Antibody Fv mutants against Clostridium sporulation protein YabP

Target YabP: MEENITRSEKSELKLEDRRVLTVTGVLEVINFDEEKINLNTILGALQILGECLKINKIDVKDGNVSISGKIKALNYKTHQKKKRKKLSIFKRLQKRD

Starting Fv, with heavy (HC) and light (LC) chains each numbered sequentially: VH: EVQLVESGGGLVQPKGSLKLSCAASGFTFSDYSMNWVRQAPGKGLEWVARIVLLVGEWVTYYADSVKDRFTISRDDSQSMLYLQMNNLKTEDTAMYYCVRSSKGYWGQGTSVTVSS VL: DIQMTQSPASLSASVGETVTITCRASGNNYWSLAWFQQKQGKSPQLLVYNLNTLKDGVPSRFSGSGSGTQYSLKINSLQPEDFGSYYCQHQSVFSWTFGGGTKLEIK

A model of the two together, with the target as the first chain:
């Protein structure tokens, strides 16, 4: 019971070859350009620094974001667990409305 | 060297239209998001519009003050950014700058005056 | 939609002094804050981005700082070429917001 709830509230980073980064537990995309992507996650704000960065996929239901480019750094600003309350912002980003 | 050169400004009457252009060089234009920012005479900076690549598609955003009147667009084959301005008002009078989001490159601006 | 309140609106200082310009945001900015300098008759130029990272070529006498809703640009040992207007900027996915600006007059 608790293990299932804990799994649904996990945030993970998967970095392949410093070229593809998948982030789970994302609450919000704060801003981005080709050298930076700033995300709000359930573990706190996460800054991704690099070159030629692109957001390739946003999965609104699970809060998953796929990023490609040359990844230079991953920095957490604040390590606090937050609840998911910004899914509507994801839908606006994905729908282009 | 990154260069952004705006053109197409001028004097136009209220309710008129004008199309601004920005020629980009020194970088792979199709890889970068772009903005328009304006500055009224003697006043501060005001963001106008943004075009950004998100999940393989160009998405546009506008300031409330220009929404439904202005259209940002781009032609990647010619490395050109555009701002179509319709139903112009005197408060649209400003210097208009072409801006690349990444690393903050600005053009020199093109002047738009909306006056009777 | 984050509003930026910049202060002071104008500031007079001598060469060699240290000055601080502040910007207050209506919500948390995290890293999404930048500072620009605009000299009379010229386009704005980026000084600081991502809160506290200097753009290449910007003198180290400039520094950005802050957290939450309060942010500052500090200029140590003012030089004659530092006069002009300064703007803070918030970047979101949807929009950019500039502060009202600070006119820095030297001497």
């Amino acid at each position: 019971m608790e293990e299932n709830i804990t799994r649904s509230e996990k945030s993970e980073l998967k970095l392949e070859d410093r070229r593809v980064l998948t982030v789970t537990g994302v609450l919000e995309v704060i801003n981005f350009d080709e050298e930076k992507i700033n995300l709000n996650t359930i573990l706190g704000a996460l800054q991704i620094l690099g070159e030629c960065l692109k957001i390739n996929k946003i999965d609104v239901k699970d809060g998953n974001v796929s990023i490609s480019g040359k990844i230079k750094a991953l920095n957490y600003k604040t390590h606090q667990k937050k609840k998911r309350k910004k899914l509507s912002i994801f839908k606006r980003l994905q729908k282009r409305d | 060297e990154v260069q952004l050169v705006e053109s197409g400004g001028g004097l136009v009457q209220p309710k008129g239209s004008l199309k601004l252009s920005c020629a980009a060089s020194g970088f792979t234009f199709s890889d970068y998001s772009m903005n328009w920012v304006r500055q009224a005479p003697g006043k501060g900076l005001e963001w106008v519009a943004r075009i950004v690549l998100l999940v393989g598609e160009w998405v546009t955003y506008y300031a409330d003050s220009v929404k439904d009147r202005f259209t940002i667009s781009r032609d990647d084959s010619q490395s050109m950014l555009y701002l179509q301005m319709n139903n112009l008002k005197t408060e649209d009078t400003a210097m208009y700058y072409c801006v690349r989001s990444s690393k903050g490159y600005w053009g020199q601006g093109t002047s738009v005056t909306v006056s009777s | 939609d984050i509003q930026m309140t910049q202060s002071p609106a104008s500031l007079s200082a001598s060469v060699g002094e240290t000055v601080t310009i502040t910007c207050r945001a209506s919500g948390n900015n995290y890293w999404s804050l930048a500072w620009f300098q605009q000299k009379q008759g010229k386009s704005p130029q980026l000084l600081v981005y991502n809160l506290n990272t200097l753009k290449d070529g910007v003198p180290s006498r400039f520094s950005g700082s802050g957290s939450g809703t309060q942010y500052s640009l500090k200029i140590n040992s003012l030089q004659p070429e530092d006069f002009g207007s300064y703007y803070c900027q918030h970047q979101s996915v949807f929009s950019w917001t500039f502060g009202g600006g600070t006119k820095l007059e030297i001497k």

All structures here are predicted, and every binding outcome is computed from their interfaces rather than measured.

1. In the starting design, the first reference, HC Val52 rests against target Phe32, while HC Ser102 touches target Asp33 and hydrogen-bonds to Glu35. What happens with threonine in place of HC Val52 and lysine in place of HC Ser102? Result: The mutant is predicted to weaken binding greatly. It cannot be placed reliably on the target, so contacts offer no explanation and neither swap can be singled out.

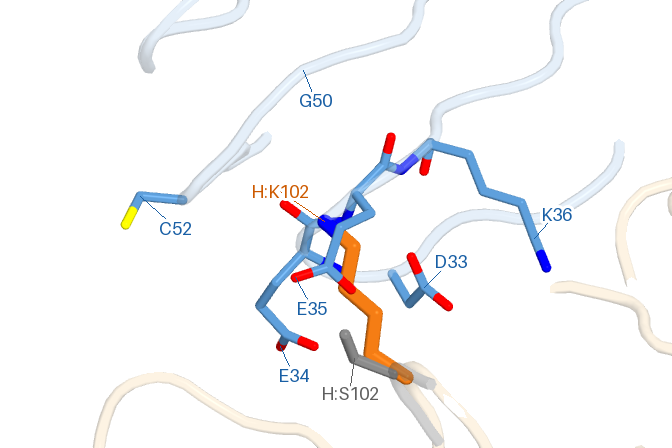
Lysine in place of HC Ser102, overlaid on the reference pose near target Asp33, Glu34 and Glu35, with the old side chain gray, the new orange and the target blue. Only one of the repeated predictions is pictured each time, with dashes for its possible hydrogen bonds; the text follows the consensus of the predictions, so the two can differ.

2. HC Asp31 grazes target Glu34 and Lys54, and LC Tyr30 lies against target Ile30 and Ala45. What follows from tyrosine in place of HC Asp31 and valine in place of LC Tyr30? Result: This pair is predicted to weaken binding. HC Tyr31 reaches target Cys52, but LC Val30 makes no lasting contact, probably being too short to cover the nonpolar patch.

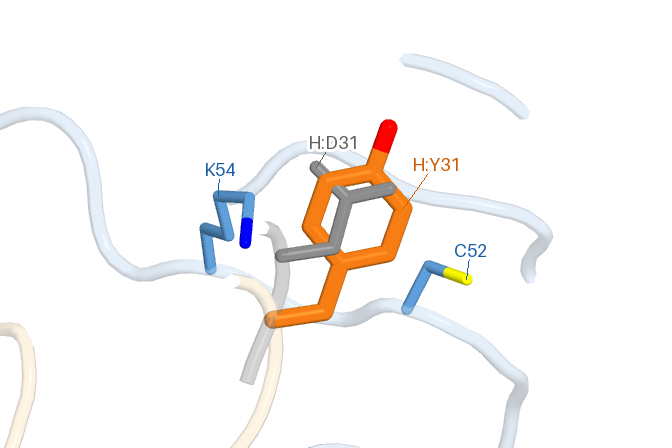
Tyrosine in place of HC Asp31, with target Cys52 and Lys54.

3. HC Val55 forms a backbone hydrogen bond with target Ile55 and touches Asn56, Lys57 and Ile58; HC Glu57 only brushes target Arg96. Do alanine in place of HC Val55 and lysine in place of HC Glu57 matter? Result: Predicted binding is about the same, and the reference stays. HC Ala55 loses the packing but keeps the backbone bond, which may be what counts most here. HC Lys57 finds no steady partner.

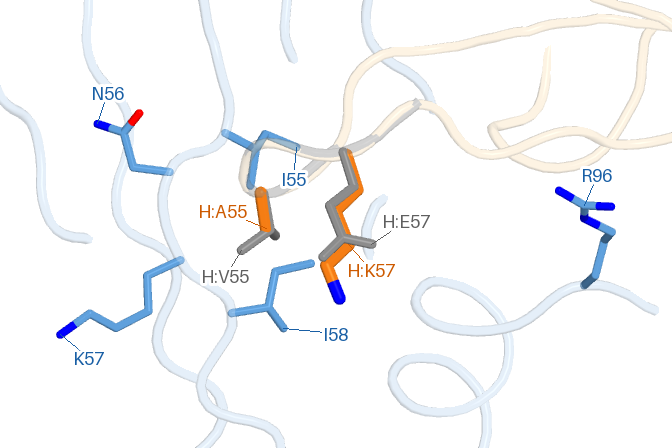
Alanine in place of HC Val55 and lysine in place of HC Glu57, with target Ile55 through Ile58 and Arg96.

4. HC Val52 touches target Phe32, HC Gly104 has no stable contact, and LC Asn50 hydrogen-bonds to target Lys36. What comes of phenylalanine in place of HC Val52, lysine in place of HC Gly104 and glutamine in place of LC Asn50? Result: Binding is predicted to weaken. HC Phe52 still meets target Phe32, and LC Gln50 touches target Lys36, but that lysine loses its hydrogen bonds to LC positions 50 and 91. HC Lys104 brings a positive charge close to it, making repulsion a plausible cause.

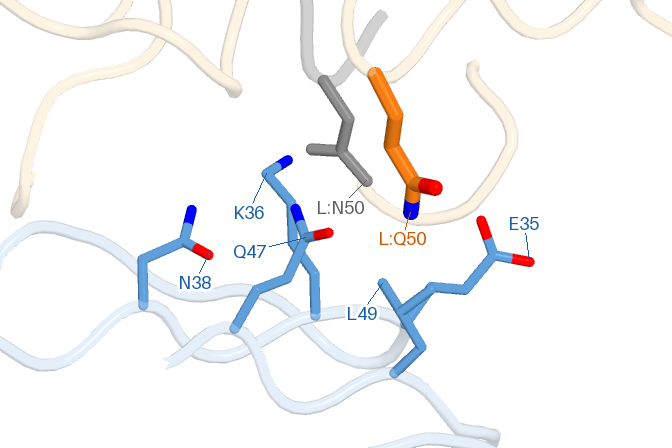
Glutamine in place of LC Asn50, with target Lys36, Asn38 and Gln47.

5. HC Leu53 leans on target Lys54, HC Leu54 on target Phe32 and Ile55, and LC Tyr30 on target Ile30 and Ala45. How does a mutant fare with glutamate in place of HC Leu53, isoleucine in place of HC Leu54 and histidine in place of LC Tyr30? Result: Little change in binding is predicted, and the swaps are dropped. HC Glu53 forms a salt bridge with target Lys54, HC Ile54 retains only target Phe32, and LC His30 loses touch. The gain and losses may cancel.

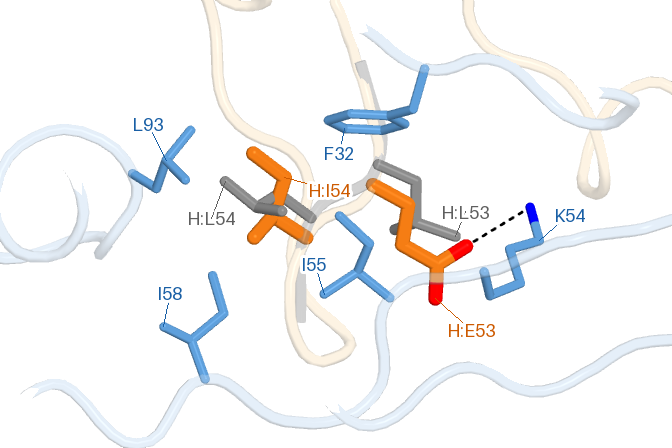
Glutamate in place of HC Leu53 and isoleucine in place of HC Leu54, with target Phe32, Lys54 and Ile55.

6. HC Ser102 touches target Asp33 and hydrogen-bonds to Glu35, while LC Ser32 skims target Ile30 and Asn31. What about tyrosine in place of HC Ser102 and threonine in place of LC Ser32? Result: These swaps are predicted to weaken binding sharply. HC Tyr102 meets target Glu34 and Glu35, and LC Thr32 meets target Asn31. However, HC Lys103 leaves target Glu35, and LC Gln91 loses its bond to target Lys36. The bulky ring may displace its neighbors.

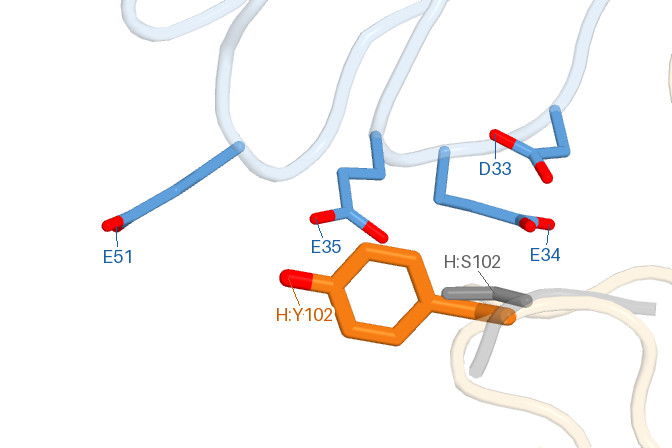
Tyrosine in place of HC Ser102, with target Asp33, Glu34 and Glu35.

7. HC Val52 contacts target Phe32, LC Ser32 hardly reaches target Ile30 and Asn31, and LC Asn50 hydrogen-bonds to target Lys36. What do phenylalanine in place of HC Val52, glutamate in place of LC Ser32 and glutamine in place of LC Asn50 do? Result: The mutant is predicted to strengthen binding and becomes the reference. LC Glu32 forms a salt bridge with target Lys36 and hydrogen bonds to Asn31 and Asn38. LC Gln50 bonds to target Gln47, and HC Phe52 stays on target Phe32. Mutant 4 shares two of these swaps, so the contrast suggests that the charge facing target Lys36 matters, though no swap is tested alone.

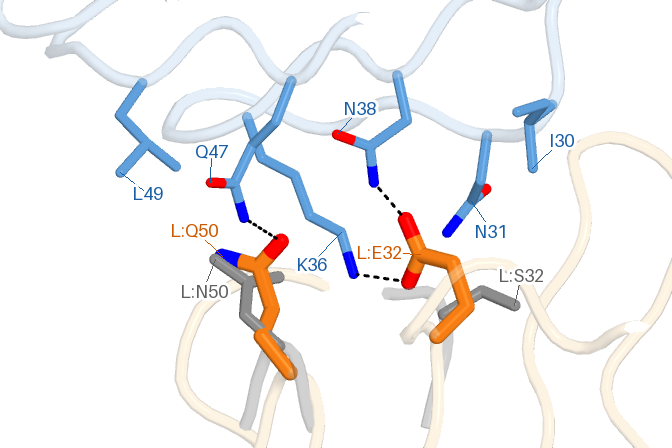
Glutamate in place of LC Ser32 and glutamine in place of LC Asn50, with target Asn31, Lys36, Asn38 and Gln47.

8. In this reference, HC Asp31 has a salt bridge with target Lys54, and HC Phe52 lies on target Phe32. What happens with serine in place of HC Asp31 and tyrosine in place of HC Phe52? Result: Predicted binding hardly moves, so the reference stands. HC Ser31 merely grazes target Glu34, while HC Tyr52 keeps the ring contact. The salt bridge seems dispensable, although a new bond from LC Gln50 to target Asn38 may compensate.

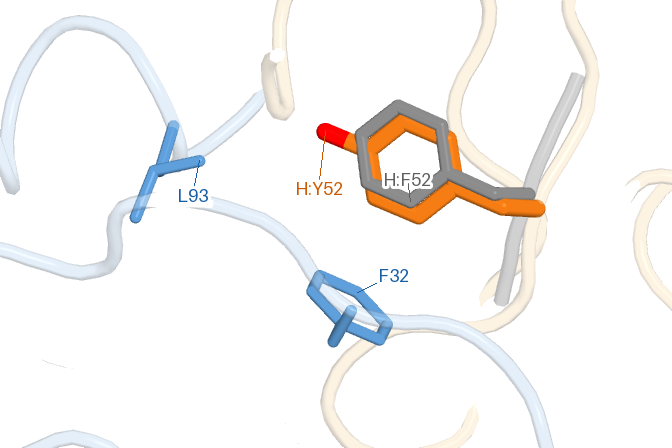
Tyrosine in place of HC Phe52, with target Phe32 and Leu93.

9. HC Asp31 pairs with target Lys54; LC Val93 bonds through its backbone to target Ile30 and Asn31 and touches target Phe32 and Leu93. What follows from methionine in place of HC Asp31 and alanine in place of LC Val93? Result: Together they are predicted to strengthen binding, and both carry forward. HC Met31 settles against target Cys52 and bonds through its backbone to Lys54, while LC Ala93 keeps only the bond to target Ile30. Methionine's contacts may outweigh the lost packing, but the two effects cannot be separated.

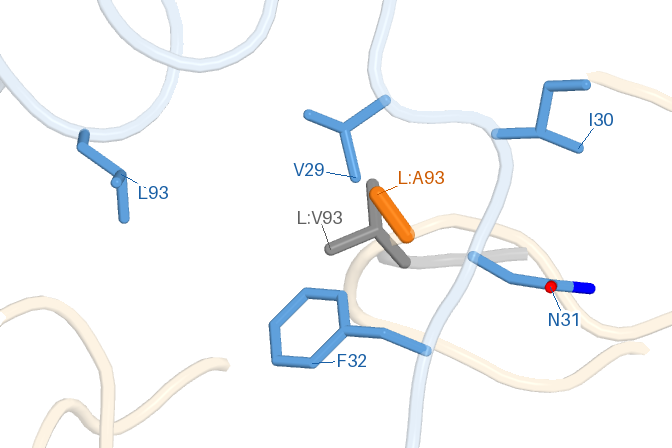
Alanine in place of LC Val93, with target Ile30, Asn31, Phe32 and Leu93.

10. LC Gln91 touches target Asn31, bonds to it through the backbone and hydrogen-bonds to Lys36; LC Phe94 rests on target Leu93. How do leucine in place of LC Gln91 and isoleucine in place of LC Phe94 fare? Result: The combination is predicted to weaken binding. LC Leu91 retains just the backbone bond, and LC Ile94 shifts to target Ile89 and Arg92. Leucine's side chain cannot hydrogen-bond to lysine, which likely contributes.

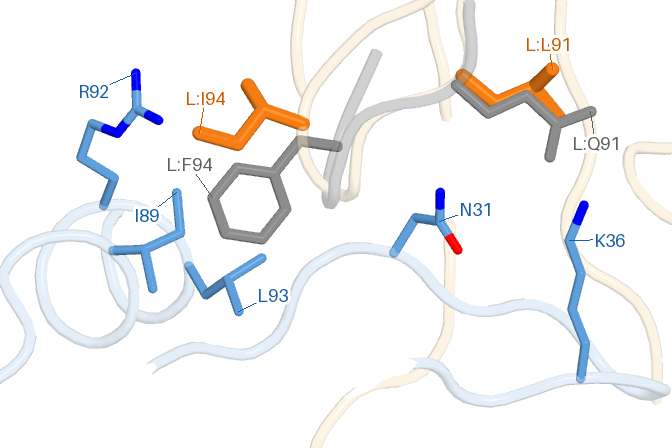
Leucine in place of LC Gln91 and isoleucine in place of LC Phe94, with target Asn31, Lys36, Ile89, Arg92 and Leu93.

11. HC Arg50 hydrogen-bonds to the backbone of target Phe32, and HC Gly56 brushes target Ile55. What is the effect of lysine in place of HC Arg50 and leucine in place of HC Gly56? Result: Binding is predicted to stay roughly level, and neither swap is kept. HC Lys50 loses the contact, and HC Leu56 only skims target Ile55 and Asn56. The bond may be minor, or offset by HC Val59 now touching target Leu93.

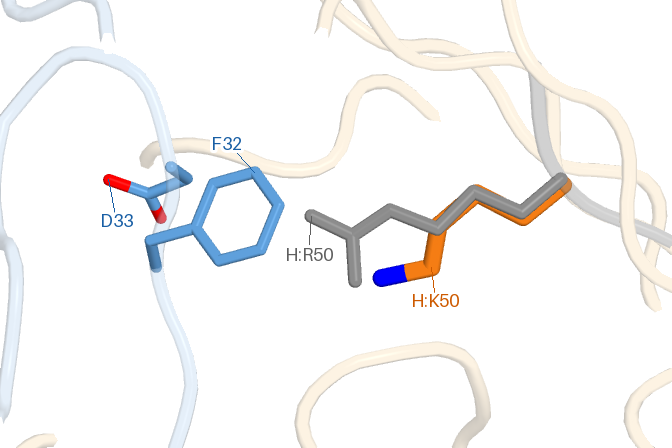
Lysine in place of HC Arg50, with target Phe32 and Asp33.

12. HC Leu53 lies against target Lys54, and LC Ala93 makes a backbone bond with target Ile30. What comes of phenylalanine in place of HC Leu53 and leucine in place of LC Ala93? Result: This pair is predicted to strengthen binding, giving a new reference. HC Phe53 stays on target Lys54, while LC Leu93 keeps the bond and reaches target Val29, Phe32, Ile89 and Arg92. HC framework residues Tyr61, Tyr62 and Lys67 also engage target Gln94. Leucine plausibly fills space between the target's strand and helix, though either swap could contribute.

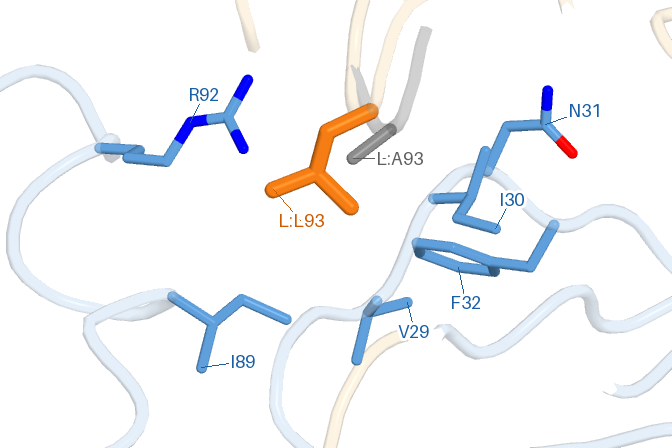
Leucine in place of LC Ala93, with target Val29, Phe32, Ile89 and Arg92.

13. HC Leu54 touches target Ile55, while HC Val55 bonds to that residue's backbone and lies along target Asn56 through Ile58. What about glutamine in place of HC Leu54 and leucine in place of HC Val55? Result: The mutant is predicted to weaken binding. HC Gln54 moves to target Phe90. HC Leu55 keeps the bond and touches target Ile55, Lys57 and Gln94, but the framework loses Gln94. A polar residue and a larger neighbor may reseat this loop.

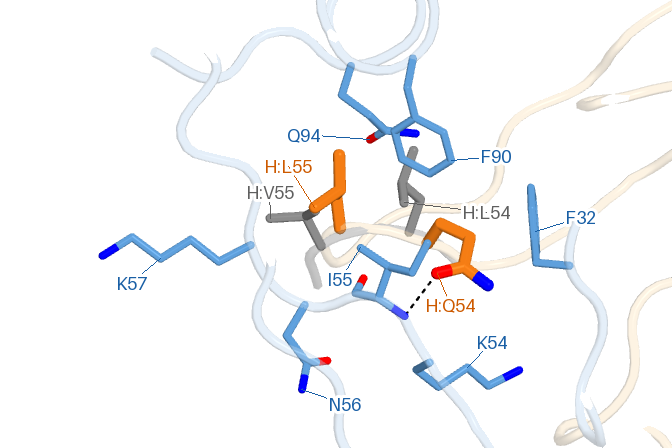
Glutamine in place of HC Leu54 and leucine in place of HC Val55, with target Ile55, Lys57, Phe90 and Gln94.

14. HC Leu54 rests on target Ile55, and LC Ser92 grazes target Ile30 and Asn31. What happens with glutamine in place of HC Leu54 and proline in place of LC Ser92? Result: Binding is predicted to weaken greatly. Neither new residue makes more than a glancing contact, and HC Tyr61 and Tyr62 release target Gln94. Lost nonpolar packing may be compounded by proline constraining the loop beside LC Gln91 and Leu93.

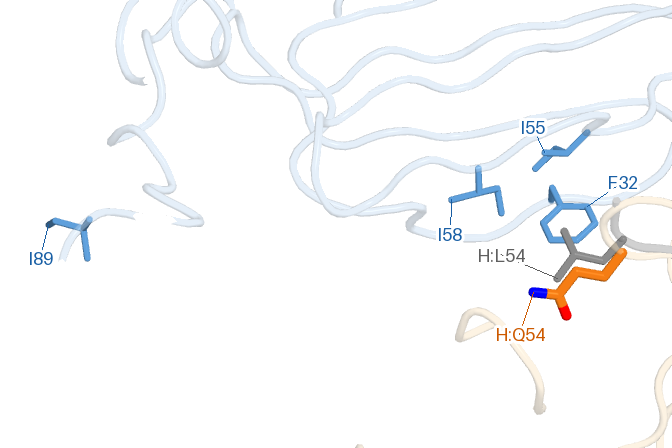
Glutamine in place of HC Leu54, with target Phe32, Ile55, Ile58 and Ile89.

15. HC Tyr32 leans on target Glu34, and LC Tyr30 covers target Ile30 and Ala45. What follows from asparagine in place of HC Tyr32 and leucine in place of LC Tyr30? Result: These swaps are predicted to weaken binding. HC Asn32 scarcely reaches target Glu34, LC Leu30 has no lasting contact, and HC Met31 loses its bond to target Lys54. The smaller side chains probably cannot span the gaps that the rings fill.

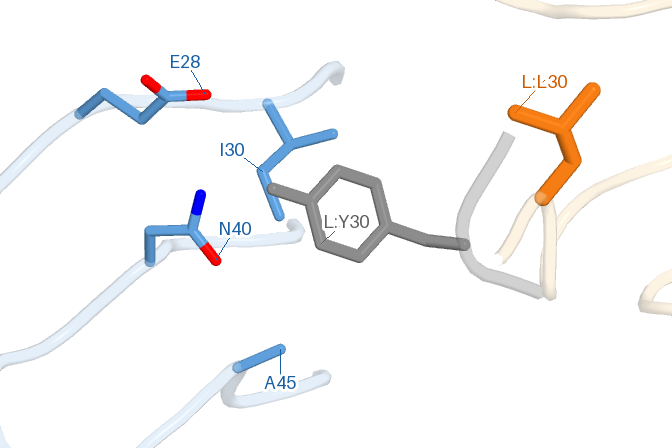
Leucine in place of LC Tyr30, with target Ile30, Asn40 and Ala45.

The best design overall is mutant 12, which is predicted to bind far more strongly than the start. It carries the new residues HC Met31, Phe52 and Phe53 and LC Glu32, Gln50 and Leu93.

Final Fv: VH: EVQLVESGGGLVQPKGSLKLSCAASGFTFSMYSMNWVRQAPGKGLEWVARIFFLVGEWVTYYADSVKDRFTISRDDSQSMLYLQMNNLKTEDTAMYYCVRSSKGYWGQGTSVTVSS VL: DIQMTQSPASLSASVGETVTITCRASGNNYWELAWFQQKQGKSPQLLVYQLNTLKDGVPSRFSGSGSGTQYSLKINSLQPEDFGSYYCQHQSLFSWTFGGGTKLEIK

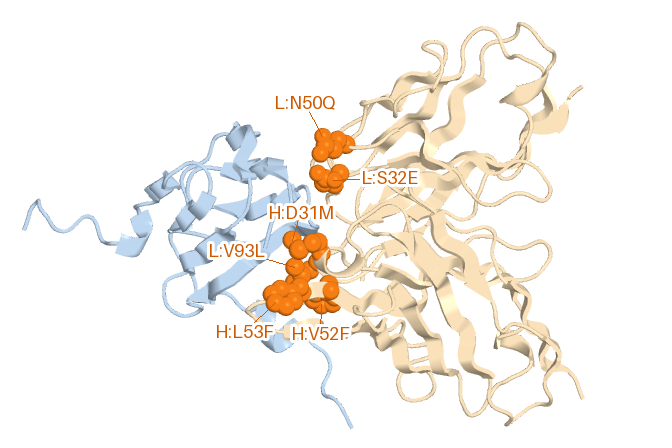
The final complex, with the target pale blue, the binder pale orange and side chains that differ from the start as orange spheres.

Against YabP, the predictions favor polar partners for target Lys36: an acidic side chain at LC 32 and a hydrogen-bonding glutamine at LC 91. Around target Phe32 and the nearby helix, they favor nonpolar bulk, with an aromatic ring at HC 52, leucine at LC 93 and phenylalanine at LC 94. Methionine at HC 31, phenylalanine at HC 53 and a hydrophobic residue at HC 54 suit the stretch from target Cys52 to Ile55. Backbone bonds from HC 55 and LC 93 hold two target strands, while the rings of LC Tyr30, LC Trp31 and HC Tyr32 cover adjoining surface.

The predictions disfavor large side chains at HC 102, added positive charge near target Lys36, glutamine at HC 54, leucine at LC 91, proline at LC 92 and aliphatic replacements for LC Tyr30. Because every mutant combines swaps, each of these preferences remains an inference.